# A nanobody against a bacterial DUF4468 protein

A methionine in a loop sits at the heart of this site on a bacterial DUF4468 domain-containing protein. Around it lie a leucine, a second methionine and a helix bearing two lysines. All structures and binding outcomes here come from a model, and none has been measured.

The target: MMKNLILIALFTSSVAFSQVPSLELTPKGIEPAIINTNMLTASKLYEKTINWLEKNYENPDDVIVANLENKELTIKAVEPKVWTPNRIGTDTNYDMEYTLKIEFKDSRYKIVYELGNFEKNGVQLSTSYKDLFKKFDGSVKYNYDGAVAGIEKKFNEKTLSLYNFIMGISNGEDW

The starting nanobody: QVQLQESGGGLVQAGGSLRLSCAASGNIRSIQLMGWYRQAPGKEREFVAAIFRSGSTDYADSVKGRFTISRDNAKNTVYLQMNSLKPEDTAVYYCASLVPSYWGQGTQVTVSS

Computed backbone of the complex, before any changes:
């Protein structure tokens, strides 16, 4: 009966709303992030990640460039529409080349994004993410307004999508 | 908002079996992943087993083949069947869910040699 004590302490310690770090793009790229799952073996994390790749990439075998079972996956791909500068009357979409490396350990995984060049209409451009920043002070060049935010949005969404998939988070299913 | 209630702990001889239960109540529709941790005296808490809403399972190496996690959706209850118990399985066993995290109060399992 007195076990209604509850564990309000658990409630207070575990209400961390962002269990996935917010990714930020700077002139040095995106810093690696460690996501703590607090459960699950490296093998299960790897298995879930493979399944996520199968559902989120049209041809997962074409994007996987390194695969160390239960330890590491590396994919190389292009993220569509990271920057869509809105000019009235013109659809302009820029895509971004990237590498995603995922390292697995019991109860956690590490993600490492490496960004490359922009693409437009399937053609690689000479502009990379580094060209978004002024060399002197690292601020965003005026003519790339919205590009950094667009890249951050896409890769934060991708990172959250993976986390939700690994943890089994889905809408509409009963427990 | 979610409450987890463990039961089924006790004293058992090495080689014996116990079944732990974890009944979930409250706003349980969001729970996708439930599992068990254990903590022995003087040691850090360790993962034991997890079950997803889908029925997929995961086990720590130290219990794989001896422990089975399962669920009964009609009762909103997760079970841990522990077979071939060893003295090193002696611990407080905690039921947990993740995202958000909820924990039970713990139930003692003591395995005598």
């Amino acid at each position: 009966m007195m076990k209604n004590l509850i564990l309000i302490a658990l409630f207070t310690s575990s209400v961390a709303f962002s269990q996935v770090p917010s990714l930020e793009l700077t002139p040095k790229g995106i810093e690696p992030a460690i996501i703590n799952t607090n459960m699950l073996t490296a093998s299960k994390l790897y298995e879930k990640t493979i399944n996520w790749l199968e559902k989120n990439y049209e041809n997962p075998d074409d994007v996987i460039v390194a695969n160390l079972e239960n330890k590491e996956l590396t994919i190389k791909a292009v993220e569509p529409k990271v920057w869509t500068p809105n000019r009235i009357g013109t659809d302009t979409n820029y895509d971004m080349e990237y590498t995603l490396k995922i390292e697995f350990k019991d109860s956690r995984y590490k993600i490492v994004y490496e960004l490359g060049n922009f693409e437009k209409n399937g053609v690689q451009l000479s502009t990379s993410y580094k060209d978004l920043f002024k060399k002197f002070d690292g601020s965003v060049k005026y003519n790339y307004d919205g590009a950094v935010a667009g890249i951050e949005k896409k890769f934060n969404e991708k990172t959250l999508s993976l986390y939700n998939f690994i943890m089994g988070i889905s809408n509409g299913e009963d427990w | 908002q979610v409450q987890l209630q463990e039961s089924g702990g006790g004293l058992v001889q090495a080689g014996g079996s116990l079944r732990l239960s974890c009944a979930a109540s409250g706003n349980i529709r969001s729970i996708q992943l439930m599992g068990w941790y254990r903590q022995a005296p003087g040691k850090e808490r360790e993962f034991v087993a997890a079950i997803f809403r889908s029925g997929s399972t995961d086990y720590a190496d130290s219990v794989k083949g001896r422990f089975t996690i399962s669920r009964d959706n009609a009762k909103n209850t997760v079970y841990l069947q522990m077979n071939s118990l060893k003295p090193e399985d002696t611990a407080v066993y905690y039921c947990a869910s993740l995202v958000p995290s909820y924990w039970g109060q713990g139930t003692q399992v003591t395995v005598s040699s």

Residues are numbered sequentially along each chain, without an antibody numbering scheme. Every change is made in the binder, and each mutant is compared with the baseline, the best design up to that point.

## The surface around the target's Met39

Is the mutant with glutamine 32 to methionine, aspartate 58 to methionine and serine 101 to tyrosine predicted to bind less well than the baseline? Yes, far less well. The binder's Asp58 hydrogen-bonds to the side chain and backbone of target Thr41, Gln32 rests against target Gly168 and Ile169, and Ser101 has no stable partner. The mutant cannot be placed reliably. Methionine cannot replace those hydrogen bonds, though any of the changes could be responsible.

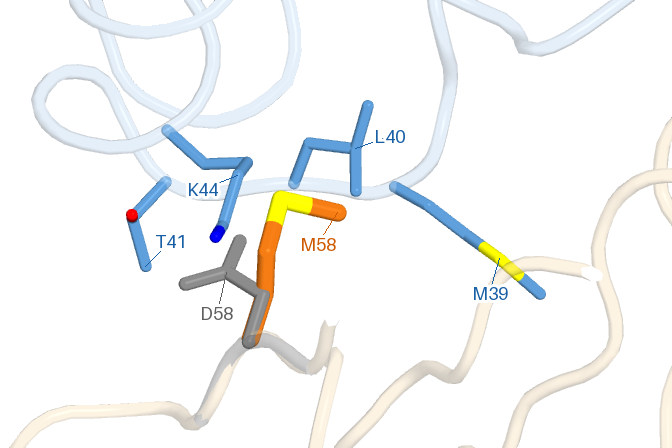
Aspartate 58 to methionine, overlaid on the baseline pose near Leu40, Thr41 and Lys44, with the old side chain gray, the new one orange and target residues blue. In every panel, a dashed line is a polar contact in that particular model; some don't hold up in repeat predictions, and the text doesn't count them.

What is the expected affinity change for alanine 96 to phenylalanine? A large decrease. This CDR3 alanine only grazes target Met39, and with phenylalanine no dependable complex emerges. There is probably too little room for a ring.

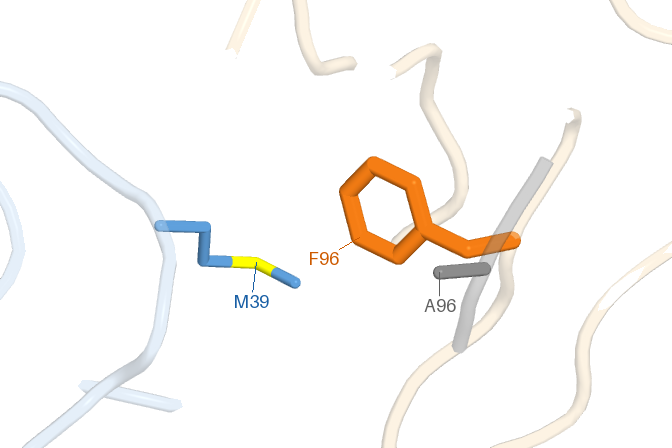
Alanine 96 to phenylalanine beside target Met39.

What do arginine 29 to phenylalanine, aspartate 58 to lysine and leucine 98 to aspartate do to binding? It is predicted to become much weaker. Binder Arg29 forms a salt bridge with target Asp174, and Leu98 lies against target Asn38, Met39 and Met167. The mutant's placement is uncertain. It removes the bridge, brings a positive charge toward target Lys44 and puts a negative one between methionines, all plausible costs.

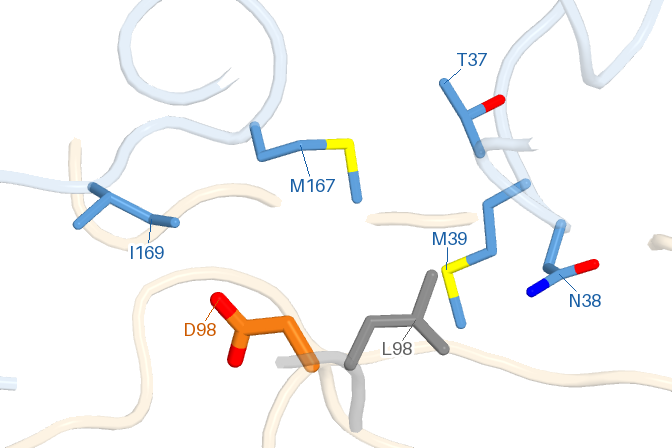
Leucine 98 to aspartate, overlaid on the baseline pose near target Asn38, Met39 and Met167.

Would phenylalanine 52 to leucine, aspartate 58 to alanine and tyrosine 59 to phenylalanine be preferred over the baseline? No, the baseline is modelled to bind far better. The binder's Phe52, in CDR2, spans target Leu40, Lys44, Lys48, Met167 and Gly168, whereas Tyr59 just brushes target Thr41. The model settles on no pose for the mutant. Shrinking both Phe52 and Asp58 likely strips away packing and hydrogen bonds together.

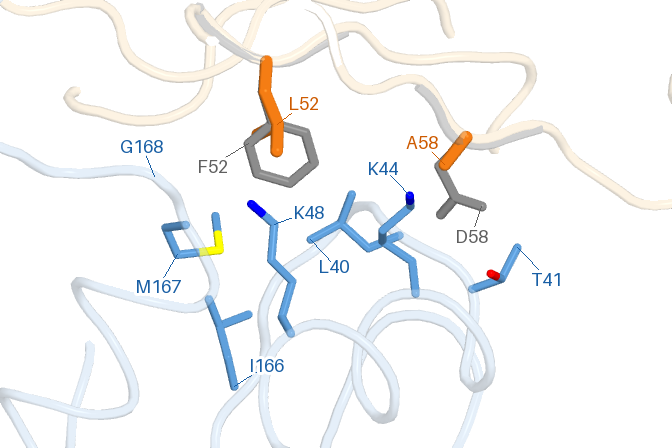
Phenylalanine 52 to leucine and aspartate 58 to alanine, overlaid on the baseline pose near target Leu40, Thr41, Lys44 and Met167.

## CDR1 and the neighbouring loops

Does the binder attach better after isoleucine 31 to tyrosine? No, it is predicted to attach less well. Ile31 lightly touches target Trp175, while the tyrosine finds no lasting partner. Binder Arg53 also loses its contact with Trp175, although framework Tyr37 gains packing against target Asn38. The larger ring may disturb this edge of the site.

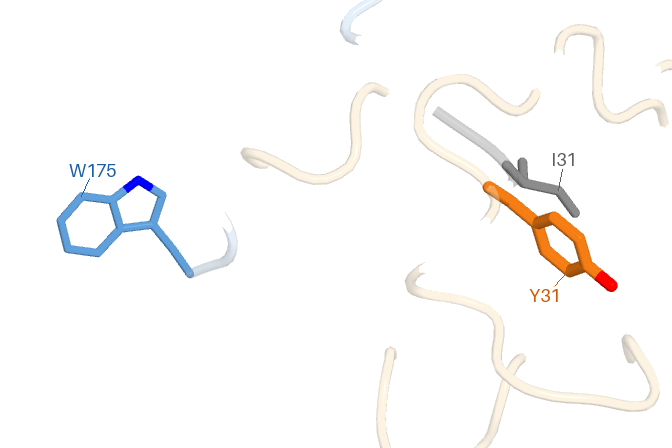
Isoleucine 31 to tyrosine near target Trp175.

Does the mutant with glutamine 32 to threonine, aspartate 58 to glutamate and leucine 98 to tyrosine bind less well? Yes, the prediction is much poorer, with no trustworthy pose. Glutamate keeps the charge but may overshoot target Thr41, threonine has less reach toward target Ile169, and tyrosine may crowd the target's methionines. These effects cannot be separated.

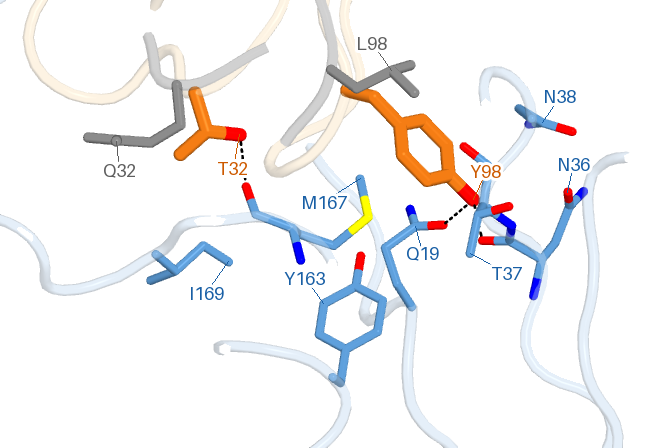
Leucine 98 to tyrosine and glutamine 32 to threonine, with target Asn38, Met167 and Ile169.

How is affinity expected to change with phenylalanine 52 to asparagine? It falls sharply, and the model can no longer position the binder with confidence. A small polar amide is presumably a poor substitute for a ring that covers target Leu40, Met167 and the hydrocarbon stems of Lys44 and Lys48.

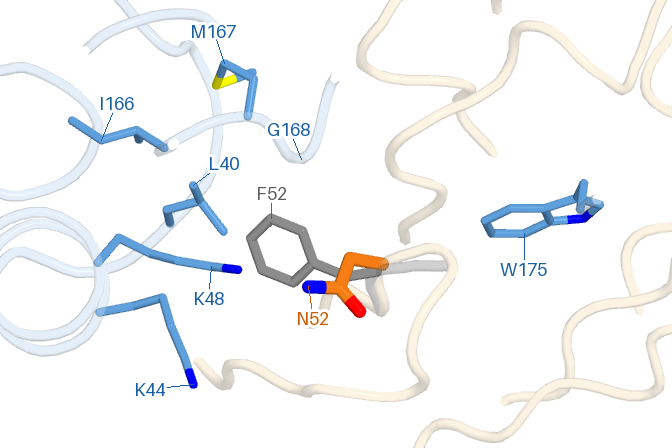
Phenylalanine 52 to asparagine, overlaid on the baseline pose near target Leu40, Lys44, Lys48 and Met167.

What consequence does leucine 33 to phenylalanine have? Predicted binding becomes much weaker. The binder's leucine nestles against target Met39 and Leu40, and the mutant yields no convincing arrangement. Both side chains are hydrophobic, so size or shape is the likely problem.

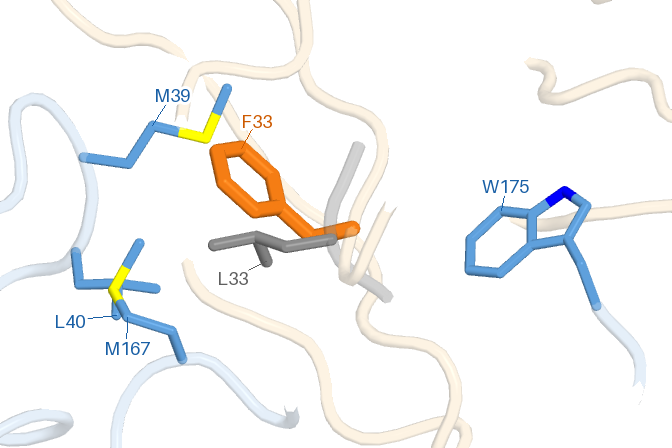
Leucine 33 to phenylalanine, overlaid on the baseline pose near target Met39, Leu40 and Met167.

Would the mutant with glycine 35 to serine, arginine 53 to lysine and leucine 98 to phenylalanine be the better choice? No, the model strongly favors the baseline. Binder Gly35 skims target Met39, and Arg53 lies along target Glu173, Asp174 and Trp175, hydrogen-bonding to the Glu173 backbone. The mutant has no well-defined pose. Added bulk beside Met39, from position 35 or 98, is one possible cause.

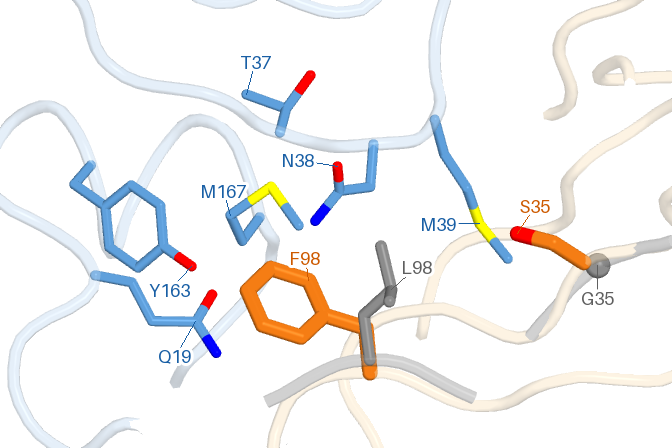
Leucine 98 to phenylalanine and glycine 35 to serine, overlaid on the baseline pose near target Asn38, Met39 and Met167.

Can the binder be expected to attach better after isoleucine 31 to lysine? No, far less well, and its position becomes uncertain. The faint contact with target Trp175 hardly explains so large a loss. Since tyrosine also fares worse, the isoleucine may help to shape CDR1.

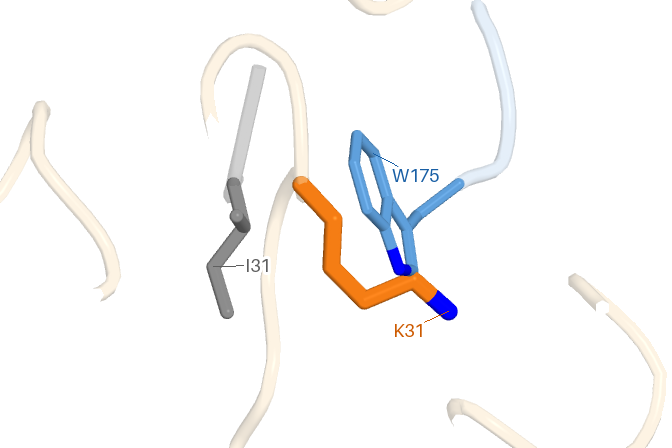
Isoleucine 31 to lysine, overlaid on the baseline pose near target Trp175.

## CDR3 and the target's C-terminal tail

Does the leucine 98 to isoleucine mutant bind less well than the baseline? No, it is predicted to bind better, and it becomes the new baseline. Isoleucine meets the same target residues, Asn38, Met39 and Met167, so the contacts alone do not explain the gain. Branching nearer the backbone may improve the fit or steady CDR3.

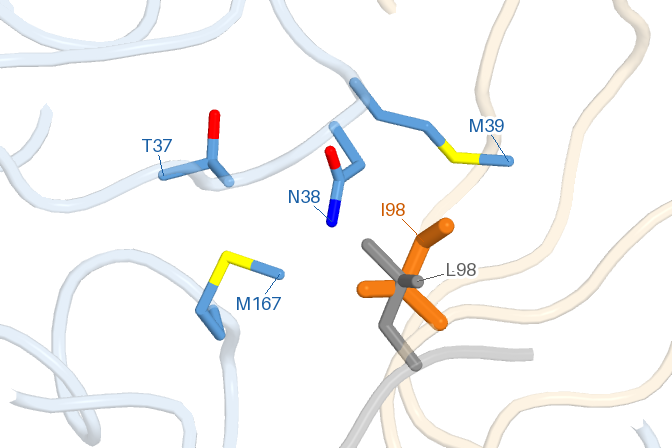
Leucine 98 to isoleucine against target Asn38, Met39 and Met167.

What affinity change is expected from arginine 29 to serine, arginine 53 to tyrosine and isoleucine 98 to lysine? A decrease. In this baseline Arg29 already lacks a regular partner, as does the serine replacing it. Position 53 loses a hydrogen bond to the target's Asp174 backbone and its contact with Trp175. Lys98 still reaches both target methionines but loses Asn38, while binder Ala50 gains contact with Met39. A charge in this greasy patch is a plausible culprit.

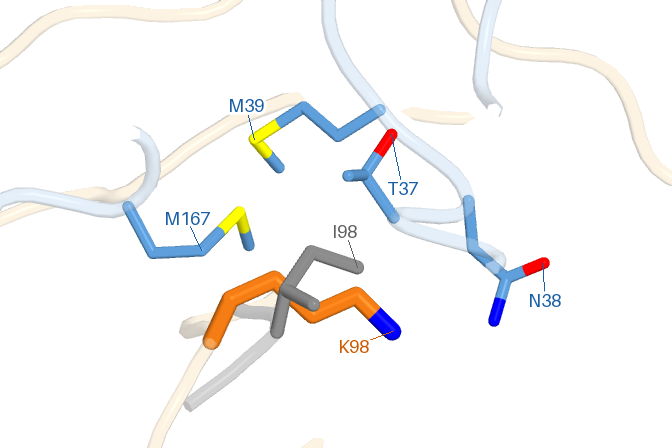
Isoleucine 98 to lysine beside target Asn38, Met39 and Met167.

What does arginine 53 to tyrosine do on its own? Predicted binding is about unchanged, and the baseline stays. Tyrosine keeps the contact with target Trp175 but drops the hydrogen bond to Asp174, and binder Phe52 loses touch with target Met167. That hydrogen bond seems dispensable, which points to the other changes in the previous mutant.

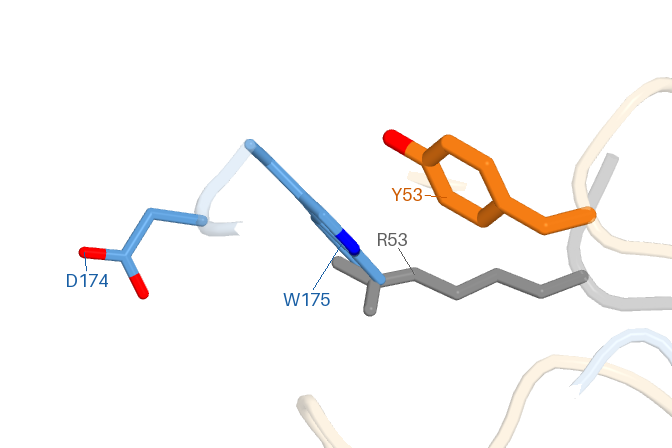
Arginine 53 to tyrosine near target Asp174 and Trp175.

## CDR2 and the helix bearing the target's lysines

Would arginine 53 to lysine, serine 56 to aspartate and serine 101 to proline be preferred over the baseline? Yes, this mutant is modelled to bind better, and all three changes are carried forward. Binder Ser56 hydrogen-bonds to target Lys44, whereas Asp56 forms salt bridges with both Lys44 and Lys48, despite the like charge of target Glu47 nearby. Lys53 lets go of the target's tail, and Pro101 gives up a slight touch on target Ser13 and Ser14. The pose shifts, and binder Val99 gains contact with target Met167. The salt bridges are an attractive explanation, but no change is isolated here.

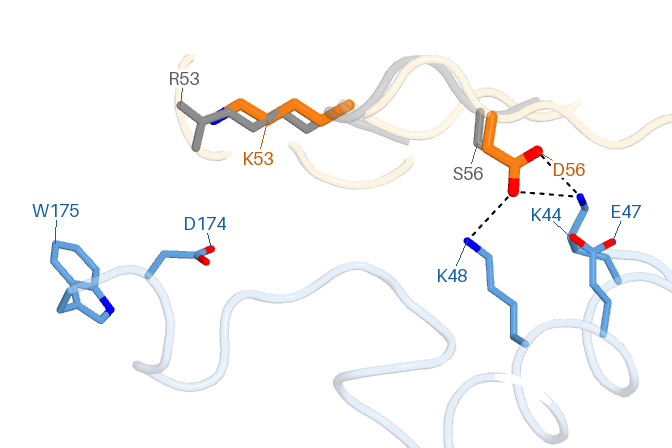
Serine 56 to aspartate and arginine 53 to lysine, with target Lys44, Glu47, Lys48, Asp174 and Trp175.

Does the binder attach better after aspartate 56 to lysine? No, far less well in the prediction, which offers no reliable pose. Reversing the charge removes the basis for the salt bridges, and repulsion from target Lys44 and Lys48 probably outweighs any attraction to Glu47.

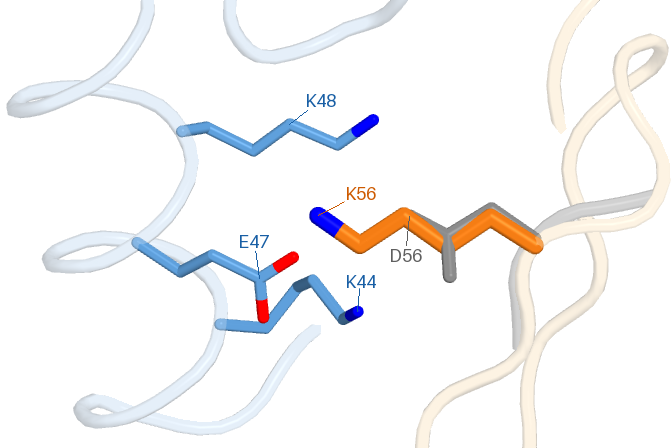
Aspartate 56 to lysine, overlaid on the baseline pose near target Lys44, Glu47 and Lys48.

Is the alanine 50 to methionine mutant predicted to bind less well? Yes, by a wide margin. The binder's alanine sits just within reach of target Met39 and Leu40, and with methionine the complex is poorly defined. As at position 96, a light contact may mark a space that is already nearly full.

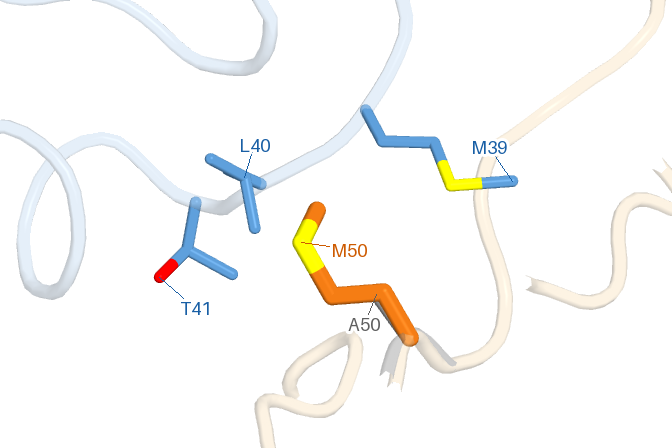
Alanine 50 to methionine, overlaid on the baseline pose near target Met39, Leu40 and Thr41.

What is the expected affinity change for phenylalanine 52 to tyrosine, aspartate 56 to serine and valine 99 to leucine? A large decrease, with no secure placement. Serine cannot form the salt bridges, but earlier baselines hold their pose with it. That casts suspicion on the added hydroxyl at 52 or the longer side chain at 99, where valine fits against target Met167 and Ile169.

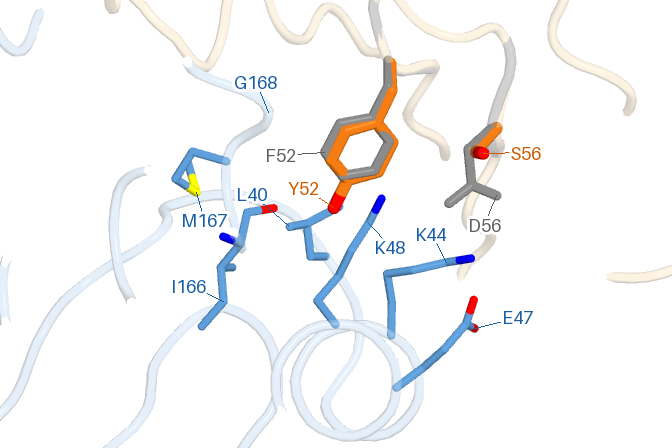
Phenylalanine 52 to tyrosine and aspartate 56 to serine, overlaid on the baseline pose near target Leu40, Lys44, Lys48 and Met167.

## What this target wants from a binder

The best design combines arginine 53 to lysine, serine 56 to aspartate, leucine 98 to isoleucine and serine 101 to proline. It is predicted to bind far better than the start, with a confidently modelled interface.

Its sequence: QVQLQESGGGLVQAGGSLRLSCAASGNIRSIQLMGWYRQAPGKEREFVAAIFKSGDTDYADSVKGRFTISRDNAKNTVYLQMNSLKPEDTAVYYCASIVPPYWGQGTQVTVSS

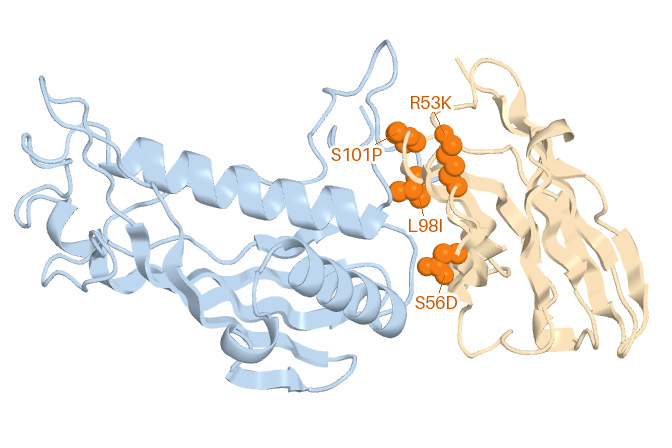
The whole final complex, with the target pale blue, the binder pale orange and the side chains that differ from the start as orange spheres.

The predictions favor a close hydrophobic fit over the target's Met39, Leu40 and Met167. The binder supplies it with a phenylalanine ring at 52 and aliphatic side chains at Leu33, Ile98 and Val99, supported by framework Tyr37 and Phe47. Small residues appear to suit positions 50 and 96, and isoleucine fares best of those tried at 31.

Beside that patch, the predictions favor acidic side chains: Asp56 facing target Lys44 and Lys48, and Asp58 hydrogen-bonding to target Thr41. Every mutant that replaces Asp58 fares far worse, though always alongside other changes. Position 53 and its hold on the target's tail seem to matter less. The things to avoid are extra bulk around Met39, a small polar residue at 52, a positive charge at 56 and, less certainly, a charge or aromatic ring at 98.